Scientist: The target is a thioesterase family protein: MSKTSQHTYRRRVEFSETDMAGIVHFSNFFRWMEAAEASLFRDLSIPLFQISGDHHGGWPRVRASCSYHAPIYFEDEVEIKLSIKAIKIRAIEYAFRFYKVTESDKQHIASGEMTTVFARKAKEDGKLESMSIPKELLDQIEDASPEALKA

The starting minibinder is: MRRSVRRANGRLTLELRVDLASEAAAWEAADEMSRRIMRLIVRAPDPTASITLEGNTVTLVASVPESSGADELEALFDDLAEEFAPLDASSR

This is the structural model for those sequences.
Amino acid sequence: MSKTSQHTYRRRVEFSETDMAGIVHFSNFFRWMEAAEASLFRDLSIPLFQISGDHHGGWPRVRASCSYHAPIYFEDEVEIKLSIKAIKIRAIEYAFRFYKVTESDKQHIASGEMTTVFARKAKEDGKLESMSIPKELLDQIEDASPEALKA
Amino acid sequence: MRRSVRRANGRLTLELRVDLASEAAAWEAADEMSRRIMRLIVRAPDPTASITLEGNTVTLVASVPESSGADELEALFDDLAEEFAPLDASSR
């Protein structure tokens, strides 16, 4: 009944995700944002990848950003809160907050943004073409309130 | 390649924007920038840093208090600019 505007994804930092100094490698924050997006779609029971006749639909990333406040290390537990910042005709803008979680505390350690576009690959020339967001998804999601984006 | 310096509210903010030859090169640049900036961040007081990728363009923005860490941040950005200048597509 109610639409979704936020989603929480949790994981532990793996050794392969850190550099030689033991600090999480930059590209993993982007991978974690993608994982949080996939986790949201899974929760909505909507596939991220759709095959339809001559077209294959997906959500290519057109912009991504991450801001760092504190390092995180191997074995840290990380909570990623995904918020739907804006729903456009053909794109979704996401905001992310990353928290290091302990038994007694939750520390905001990074923030991210990601813009994805709904696109299909035309069979004849293989070019990606942006398309309007599917109604099935629009019926289930809404923009997060300004108050929710602050949390 | 573009650089900017901003001093406001007691903080030094530096920006470096690099247009690479490909998206793969942009990701490699972002990885190197991230590694370099994170080492500074762990030692600096009240730092901020962000990396943005859009197409073939990587933008690094970082800020520290002018009272502490400014020299190190400036040196890092000078080093990064020297390293990436020959790789920047707009400089060719």

All structures and binding outcomes here are computed, not measured.

Is a design with valine in place of binder Leu14 and histidine in place of Ser50 likely to gain or lose affinity?

Colleague: Likely neither, so the starting design remains our template. His50, on the binder's third strand, adds hydrogen bonds to target Ser67 and the Cys66 backbone, but binder Thr52 loses its bond to target Ser65, perhaps offsetting them. Position 14 makes no consistent contact either way.

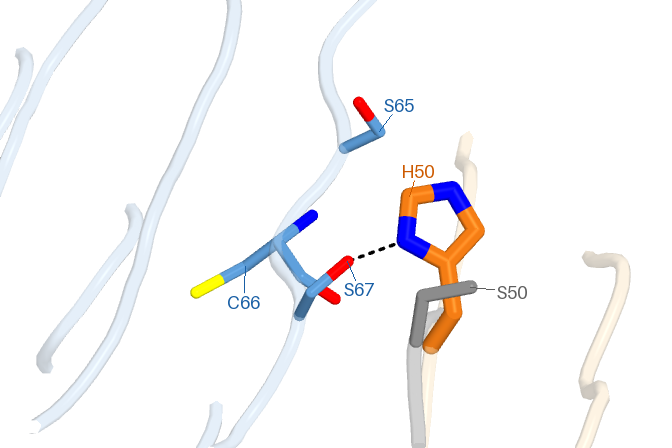
Histidine (new, orange) in place of binder Ser50 (old, gray), with target Ser65, Cys66 and Ser67 (blue). In every panel, a dashed line is a polar contact in that particular model; the discussion ignores those that don't recur across predictions.

Scientist: Does binding get worse or better with lysine in place of binder Trp27, tyrosine in place of Ser34 and phenylalanine in place of Ser50?

Colleague: Worse, most likely. In the template, Trp27 rests against target Phe30 and Arg61, Ser34 against Phe26, and Ser50 against Ser67. The mutant cannot be placed reliably, so the cause is unclear.

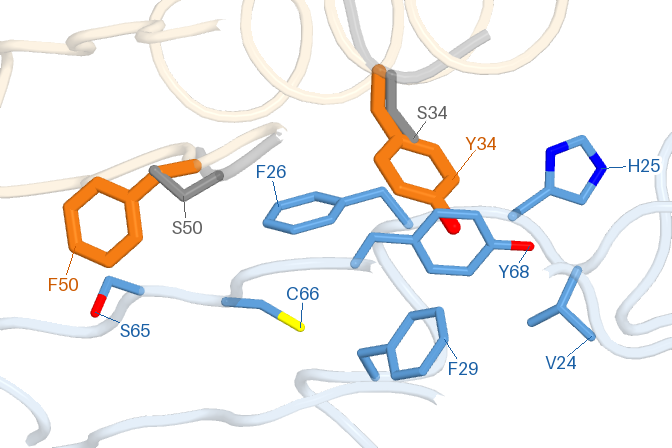
Tyrosine and phenylalanine in place of binder Ser34 and Ser50, with target Phe26 and Cys66.

Scientist: Suppose the binder had tryptophan in place of Asp31, valine in place of Ile51 and asparagine in place of Thr52. Would it bind more poorly?

Colleague: Yes, far more poorly, by prediction. Ile51 originally touches target Phe26 and pairs backbones with Cys66, while Thr52 meets Arg63 and Ser65. No dependable arrangement emerges to show which mutation hurts.

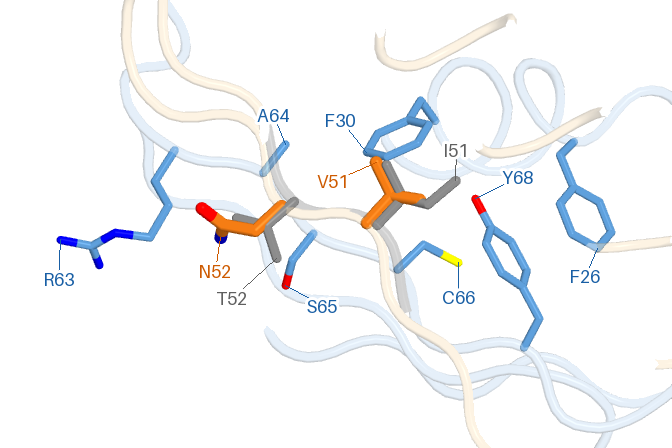
Valine and asparagine in place of binder Ile51 and Thr52, with target Phe26, Arg63 and Ser65.

Scientist: Are tyrosines in place of binder Trp27, Thr52 and Leu53 predicted to raise or lower affinity?

Colleague: They are predicted to lower it sharply. Leu53 normally nestles against target Phe26 and Phe30. Bulky rings on the strand may crowd the interface, but the modelled complex is too uncertain to tell.

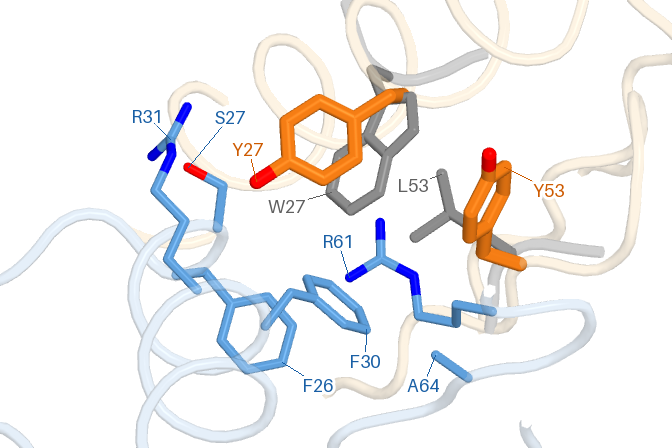
Tyrosines in place of binder Leu53 and Trp27, with target Phe26, Phe30 and Arg61.

Scientist: Is binding worse or better with valine in place of binder Trp27, aspartate in place of Arg35 and methionine in place of Thr48?

Colleague: Most likely neither, and the template stays. Val27 gives up tryptophan's contacts with target Phe30 and Arg61, while Asp35 gains a possibly compensating hydrogen bond to target His25. Met48 only grazes the target.

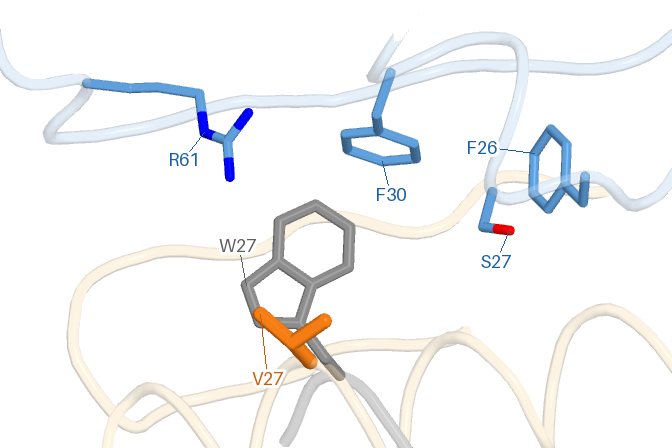
Valine in place of binder Trp27, with target Phe30 and Arg61.

Scientist: Suppose the binder had valine in place of Ile41, asparagine in place of Ser50 and phenylalanine in place of Ile51. Would it be poorer?

Colleague: No, probably about as good, so the template is unchanged. Asn50 hydrogen-bonds to target Cys66 and Ser67, while binder Thr52 again loses its bond to Ser65. Phe51 keeps isoleucine's partners, and Val41 loses a faint contact with target Tyr68.

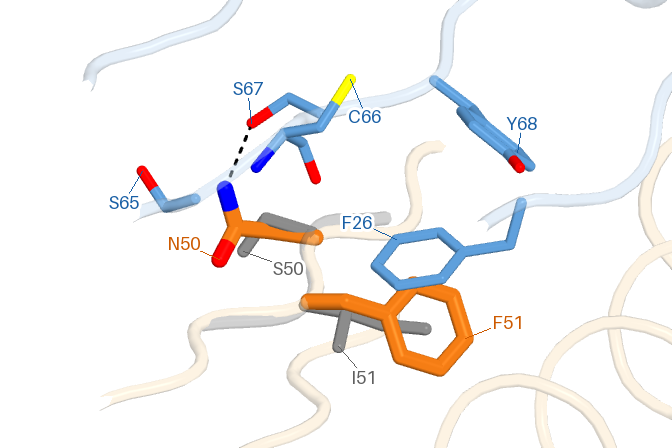
Phenylalanine and asparagine in place of binder Ile51 and Ser50, with target Phe26, Cys66 and Ser67.

Scientist: Is the binder likely to gain or lose affinity with methionine in place of Ile51, valine in place of Thr52 and alanine in place of Asn56?

Colleague: Likely to gain, and this becomes the template. Met51 reaches target Phe30 as well as Phe26. Val52 still lies against target Arg63 and Ser65 without threonine's hydrogen bond, Ala56 makes no lasting contact, and binder Arg35 now meets target His25. Flexible methionine may fit the aromatic patch better, though its effect isn't isolated.

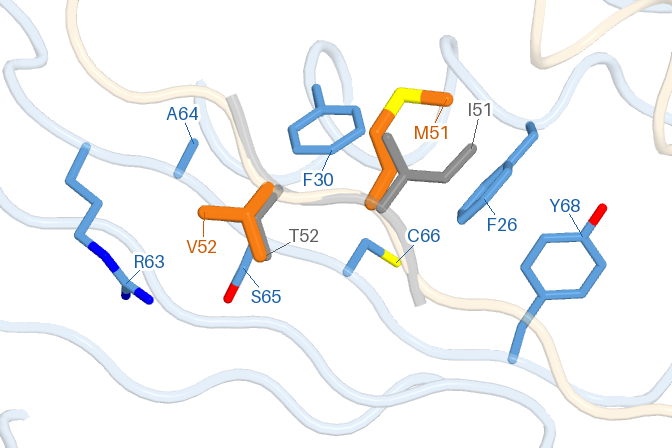
Methionine and valine in place of binder Ile51 and Thr52, with target Phe26, Phe30, Arg63 and Ser65.

Scientist: Does binding get worse or better with methionine in place of binder Trp27 and histidine in place of Ser50?

Colleague: Much better, most likely, and both carry forward. Position 27 trades target Phe30 and Arg61 for Ser27 and Arg31. His50 hydrogen-bonds to target Cys66 and Ser67, and binder Ser34 to target Ser27. Since the earlier His50 design gained nothing, the benefit may come from Met27 or the combination.

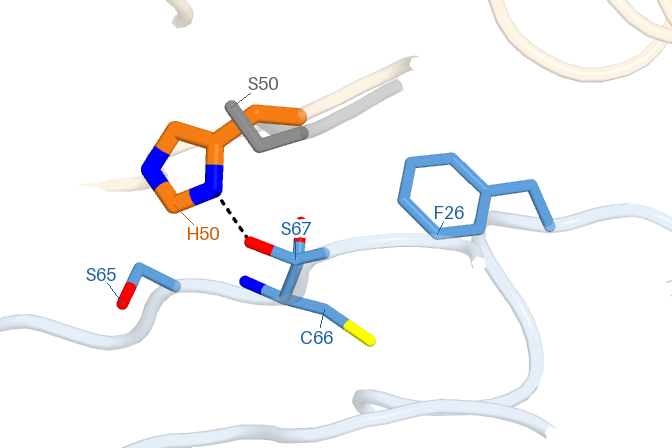
Histidine in place of binder Ser50, with target Cys66 and Ser67.

Scientist: With tyrosine in place of its Met27 and alanine in place of Leu53, would the binder be poorer?

Colleague: Yes, far poorer, as modelled. Ala53 keeps the backbone bond to target Ala64 but loses leucine's contact with Phe30. Tyr27 leaves target Ser27 and Arg31 for Arg61, and binder Ser34 loses a hydrogen bond to target Ser27. Either mutation could be responsible.

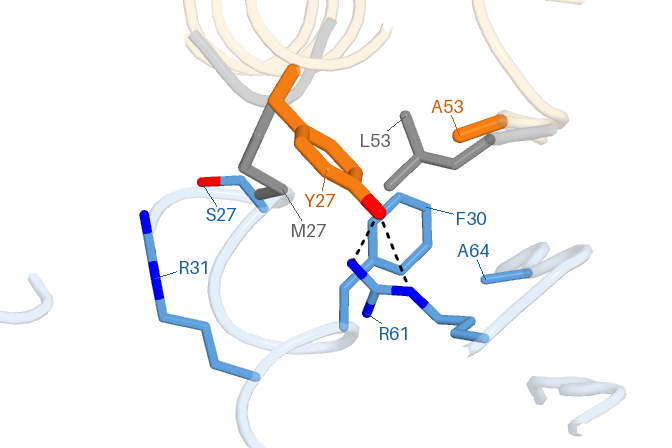
Alanine and tyrosine in place of binder Leu53 and Met27, with target Ser27, Phe30 and Arg61.

Scientist: Are leucine in place of binder Ser34, isoleucine in place of Val42 and tyrosine in place of Glu54 expected to raise or lower affinity?

Colleague: They are expected to lower it greatly. Leu34 touches target Phe26 and Tyr68 but lacks serine's hydroxyl for bonding to Ser27. Tyr54 stays against target Arg63 without the salt bridge, and position 42 shifts from target Ile23 to Pro71. Added hydrophobic bulk seems a poor exchange for those polar links.

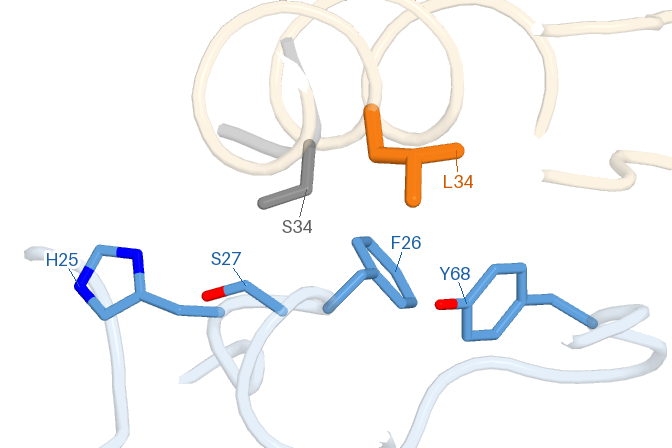
Leucine in place of binder Ser34, with target Phe26, Ser27 and Tyr68.

Scientist: Is binding worse or better with glutamine in place of binder Asp31 and tyrosine in place of Arg39?

Colleague: Much worse, most likely. Asp31 has a salt bridge to target Arg31 and a hydrogen bond to Ser27, whereas neutral Gln31 only brushes them. Binder Met27 and Ser34 also lose contacts with target Ser27. Neither residue at 39 engages consistently, making the lost aspartate the likelier cause.

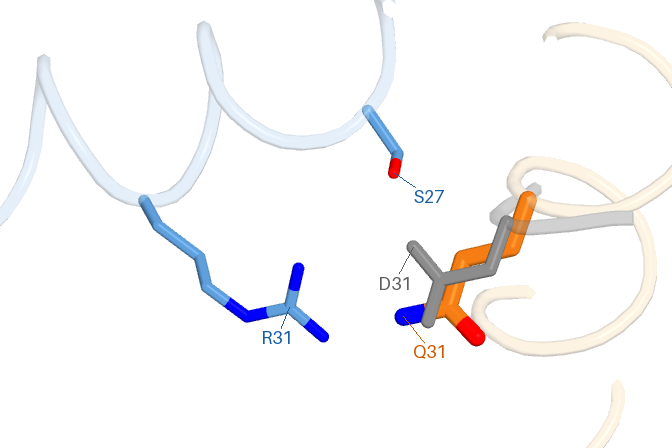
Glutamine in place of binder Asp31, with target Ser27 and Arg31.

Scientist: Suppose the binder had tyrosine in place of Ile41 and threonine in place of Ala49. Would it be poorer?

Colleague: No, predicted binding holds, and we keep the template. Tyr41 swaps target Tyr68 for Phe26 and Pro71. Thr49 retains its backbone bond and adds contact with target Phe26 and Tyr68. Losses elsewhere, including binder Met51's contact with Phe26, may cancel the gains.

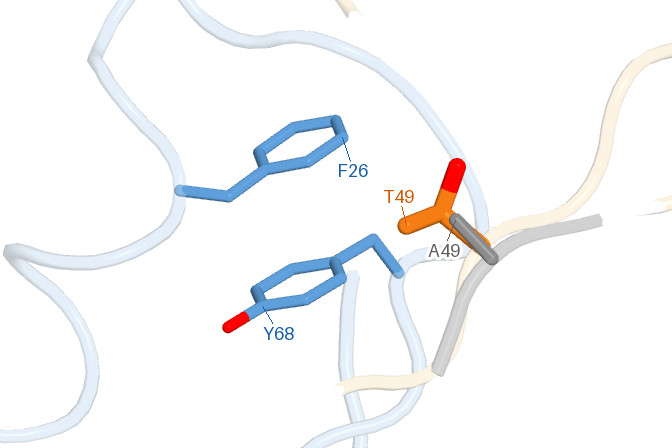
Threonine in place of binder Ala49, with target Phe26 and Tyr68.

Scientist: Is affinity likely to rise or fall with aspartate in place of binder Glu28 and leucine in place of Ile41?

Colleague: Likely to rise, making this the template. Leu41 meets target Tyr68 as isoleucine does, and position 28 still has no regular partner. Binder Met38 gains target Phe26, while Ser34 trades a Ser27 hydrogen bond for one to the Phe26 backbone. The helix may sit better, but the mutated residues' own contacts don't explain the gain.

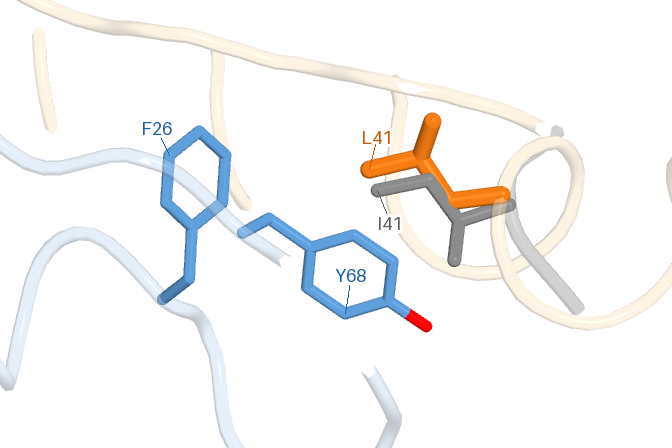
Leucine in place of binder Ile41, with target Phe26 and Tyr68.

Scientist: Does binding get worse or better with glutamate in place of binder Arg35, alanine in place of Leu53 and glutamine in place of Glu54?

Colleague: Far worse, most likely. Ala53 loses target Phe30, and Gln54 replaces the salt bridge to target Arg63 with a hydrogen bond. Glu35 still touches target His25. A new backbone bond between binder Gly55 and target Val62 apparently cannot compensate.

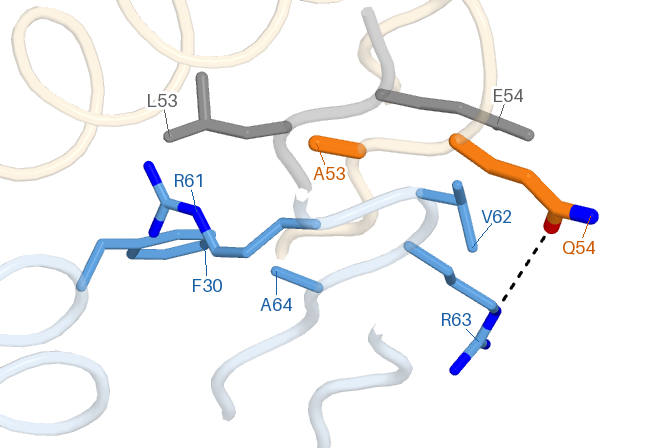
Alanine and glutamine in place of binder Leu53 and Glu54, with target Phe30 and Arg63.

Scientist: Suppose the binder had aspartate in place of Ala49, glutamate in place of Met51 and methionine in place of Glu54. Would it be poorer?

Colleague: Yes, it is expected to be far poorer, with no trustworthy placement. Ala49 and Met51 both lie against target Phe26, so charges there may be costly to bury. Methionine also cannot keep Glu54's salt bridge to target Arg63.

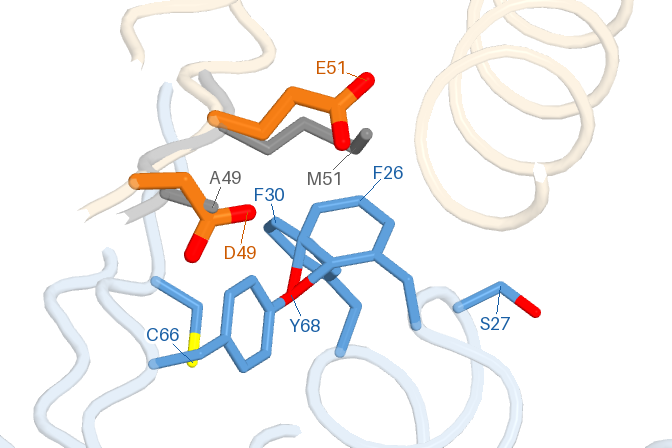
Glutamate and aspartate in place of binder Met51 and Ala49, with target Phe26, Phe30 and Tyr68.

Scientist: Is a design with alanine in place of binder Leu53 and phenylalanine in place of Glu54 predicted to gain or lose affinity?

Colleague: It is likely to lose a great deal. Phe54 lies against target Val62 and Arg63 but offers no charge, and Ala53 again falls short of target Phe30. Every Ala53 design fares badly, though always alongside other mutations.

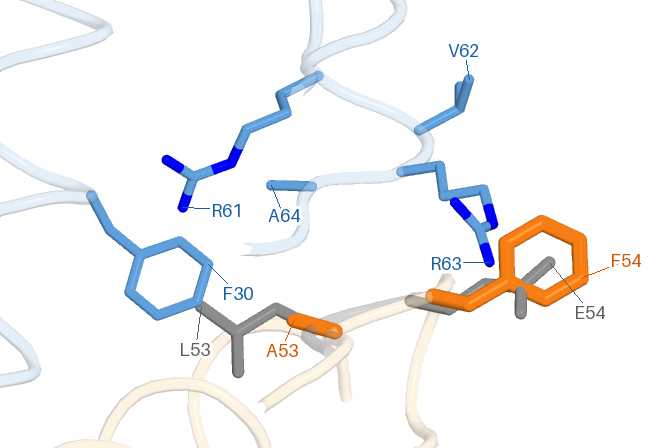
Alanine and phenylalanine in place of binder Leu53 and Glu54, with target Phe30, Val62 and Arg63.

Scientist: Is binding worse or better with glutamate in place of binder Arg35, phenylalanine in place of Arg39 and isoleucine in place of Leu41?

Colleague: Worse, most likely. Glu35 keeps target His25, Phe39 loses arginine's glancing contacts around target Asp19, and Ile41 meets target Phe26 instead of Tyr68. Binder Ser34 loses its bond to the Phe26 backbone, suggesting a less favorable helix fit.

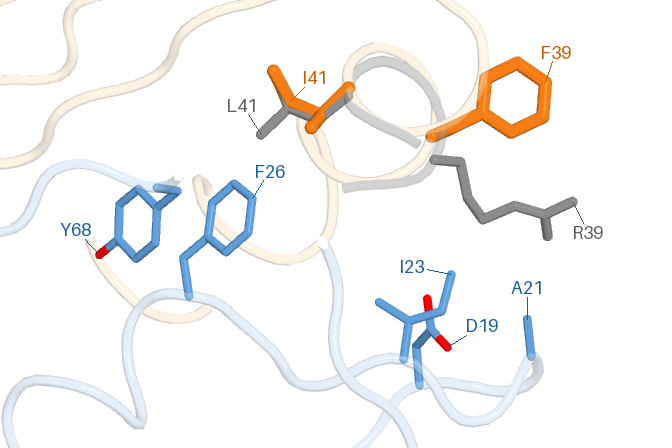
Isoleucine and phenylalanine in place of binder Leu41 and Arg39, with target Asp19, Phe26 and Tyr68.

Scientist: Which design comes out best overall?

Colleague: The one carrying Met27, Asp28, Leu41, His50, Met51, Val52 and Ala56, predicted to bind far better than the start: MRRSVRRANGRLTLELRVDLASEAAAMDAADEMSRRIMRLLVRAPDPTAHMVLEGATVTLVASVPESSGADELEALFDDLAEEFAPLDASSR

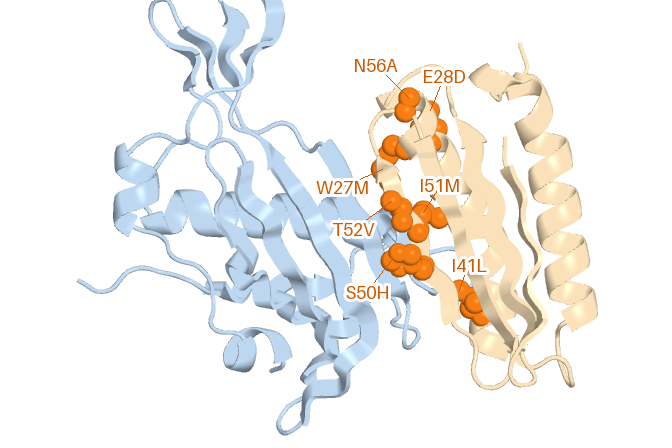
The final complex, with the target pale blue, the binder pale orange and mutated side chains as orange spheres.

Scientist: What does this target want from a binder?

Colleague: The predictions favor a strand whose positions 49, 51 and 53 pair backbones with target Tyr68, Cys66 and Ala64 while covering Phe26 and Phe30. That suggests a small uncharged residue at 49, methionine at 51 and leucine at 53. Alongside them, binder His50 hydrogen-bonds to target Cys66 and Ser67, Val52 rests on Arg63 and Ser65, and Glu54 matches Arg63's positive charge.

On the binder's helix, they favor Met27 beside target Ser27, acidic Asp31 facing target Arg31, and small, polar Ser34 bonding to the target backbone. Hydrophobic Met38, Leu41 and Val42 together cover target Ile23, Phe26 and Tyr68.

These mutations come in groups, so individual effects are inferred. Still, the predictions argue against acids at binder positions 49 and 51, bulk at 34, shortening Leu53, and removing the negative charge at 31 or 54.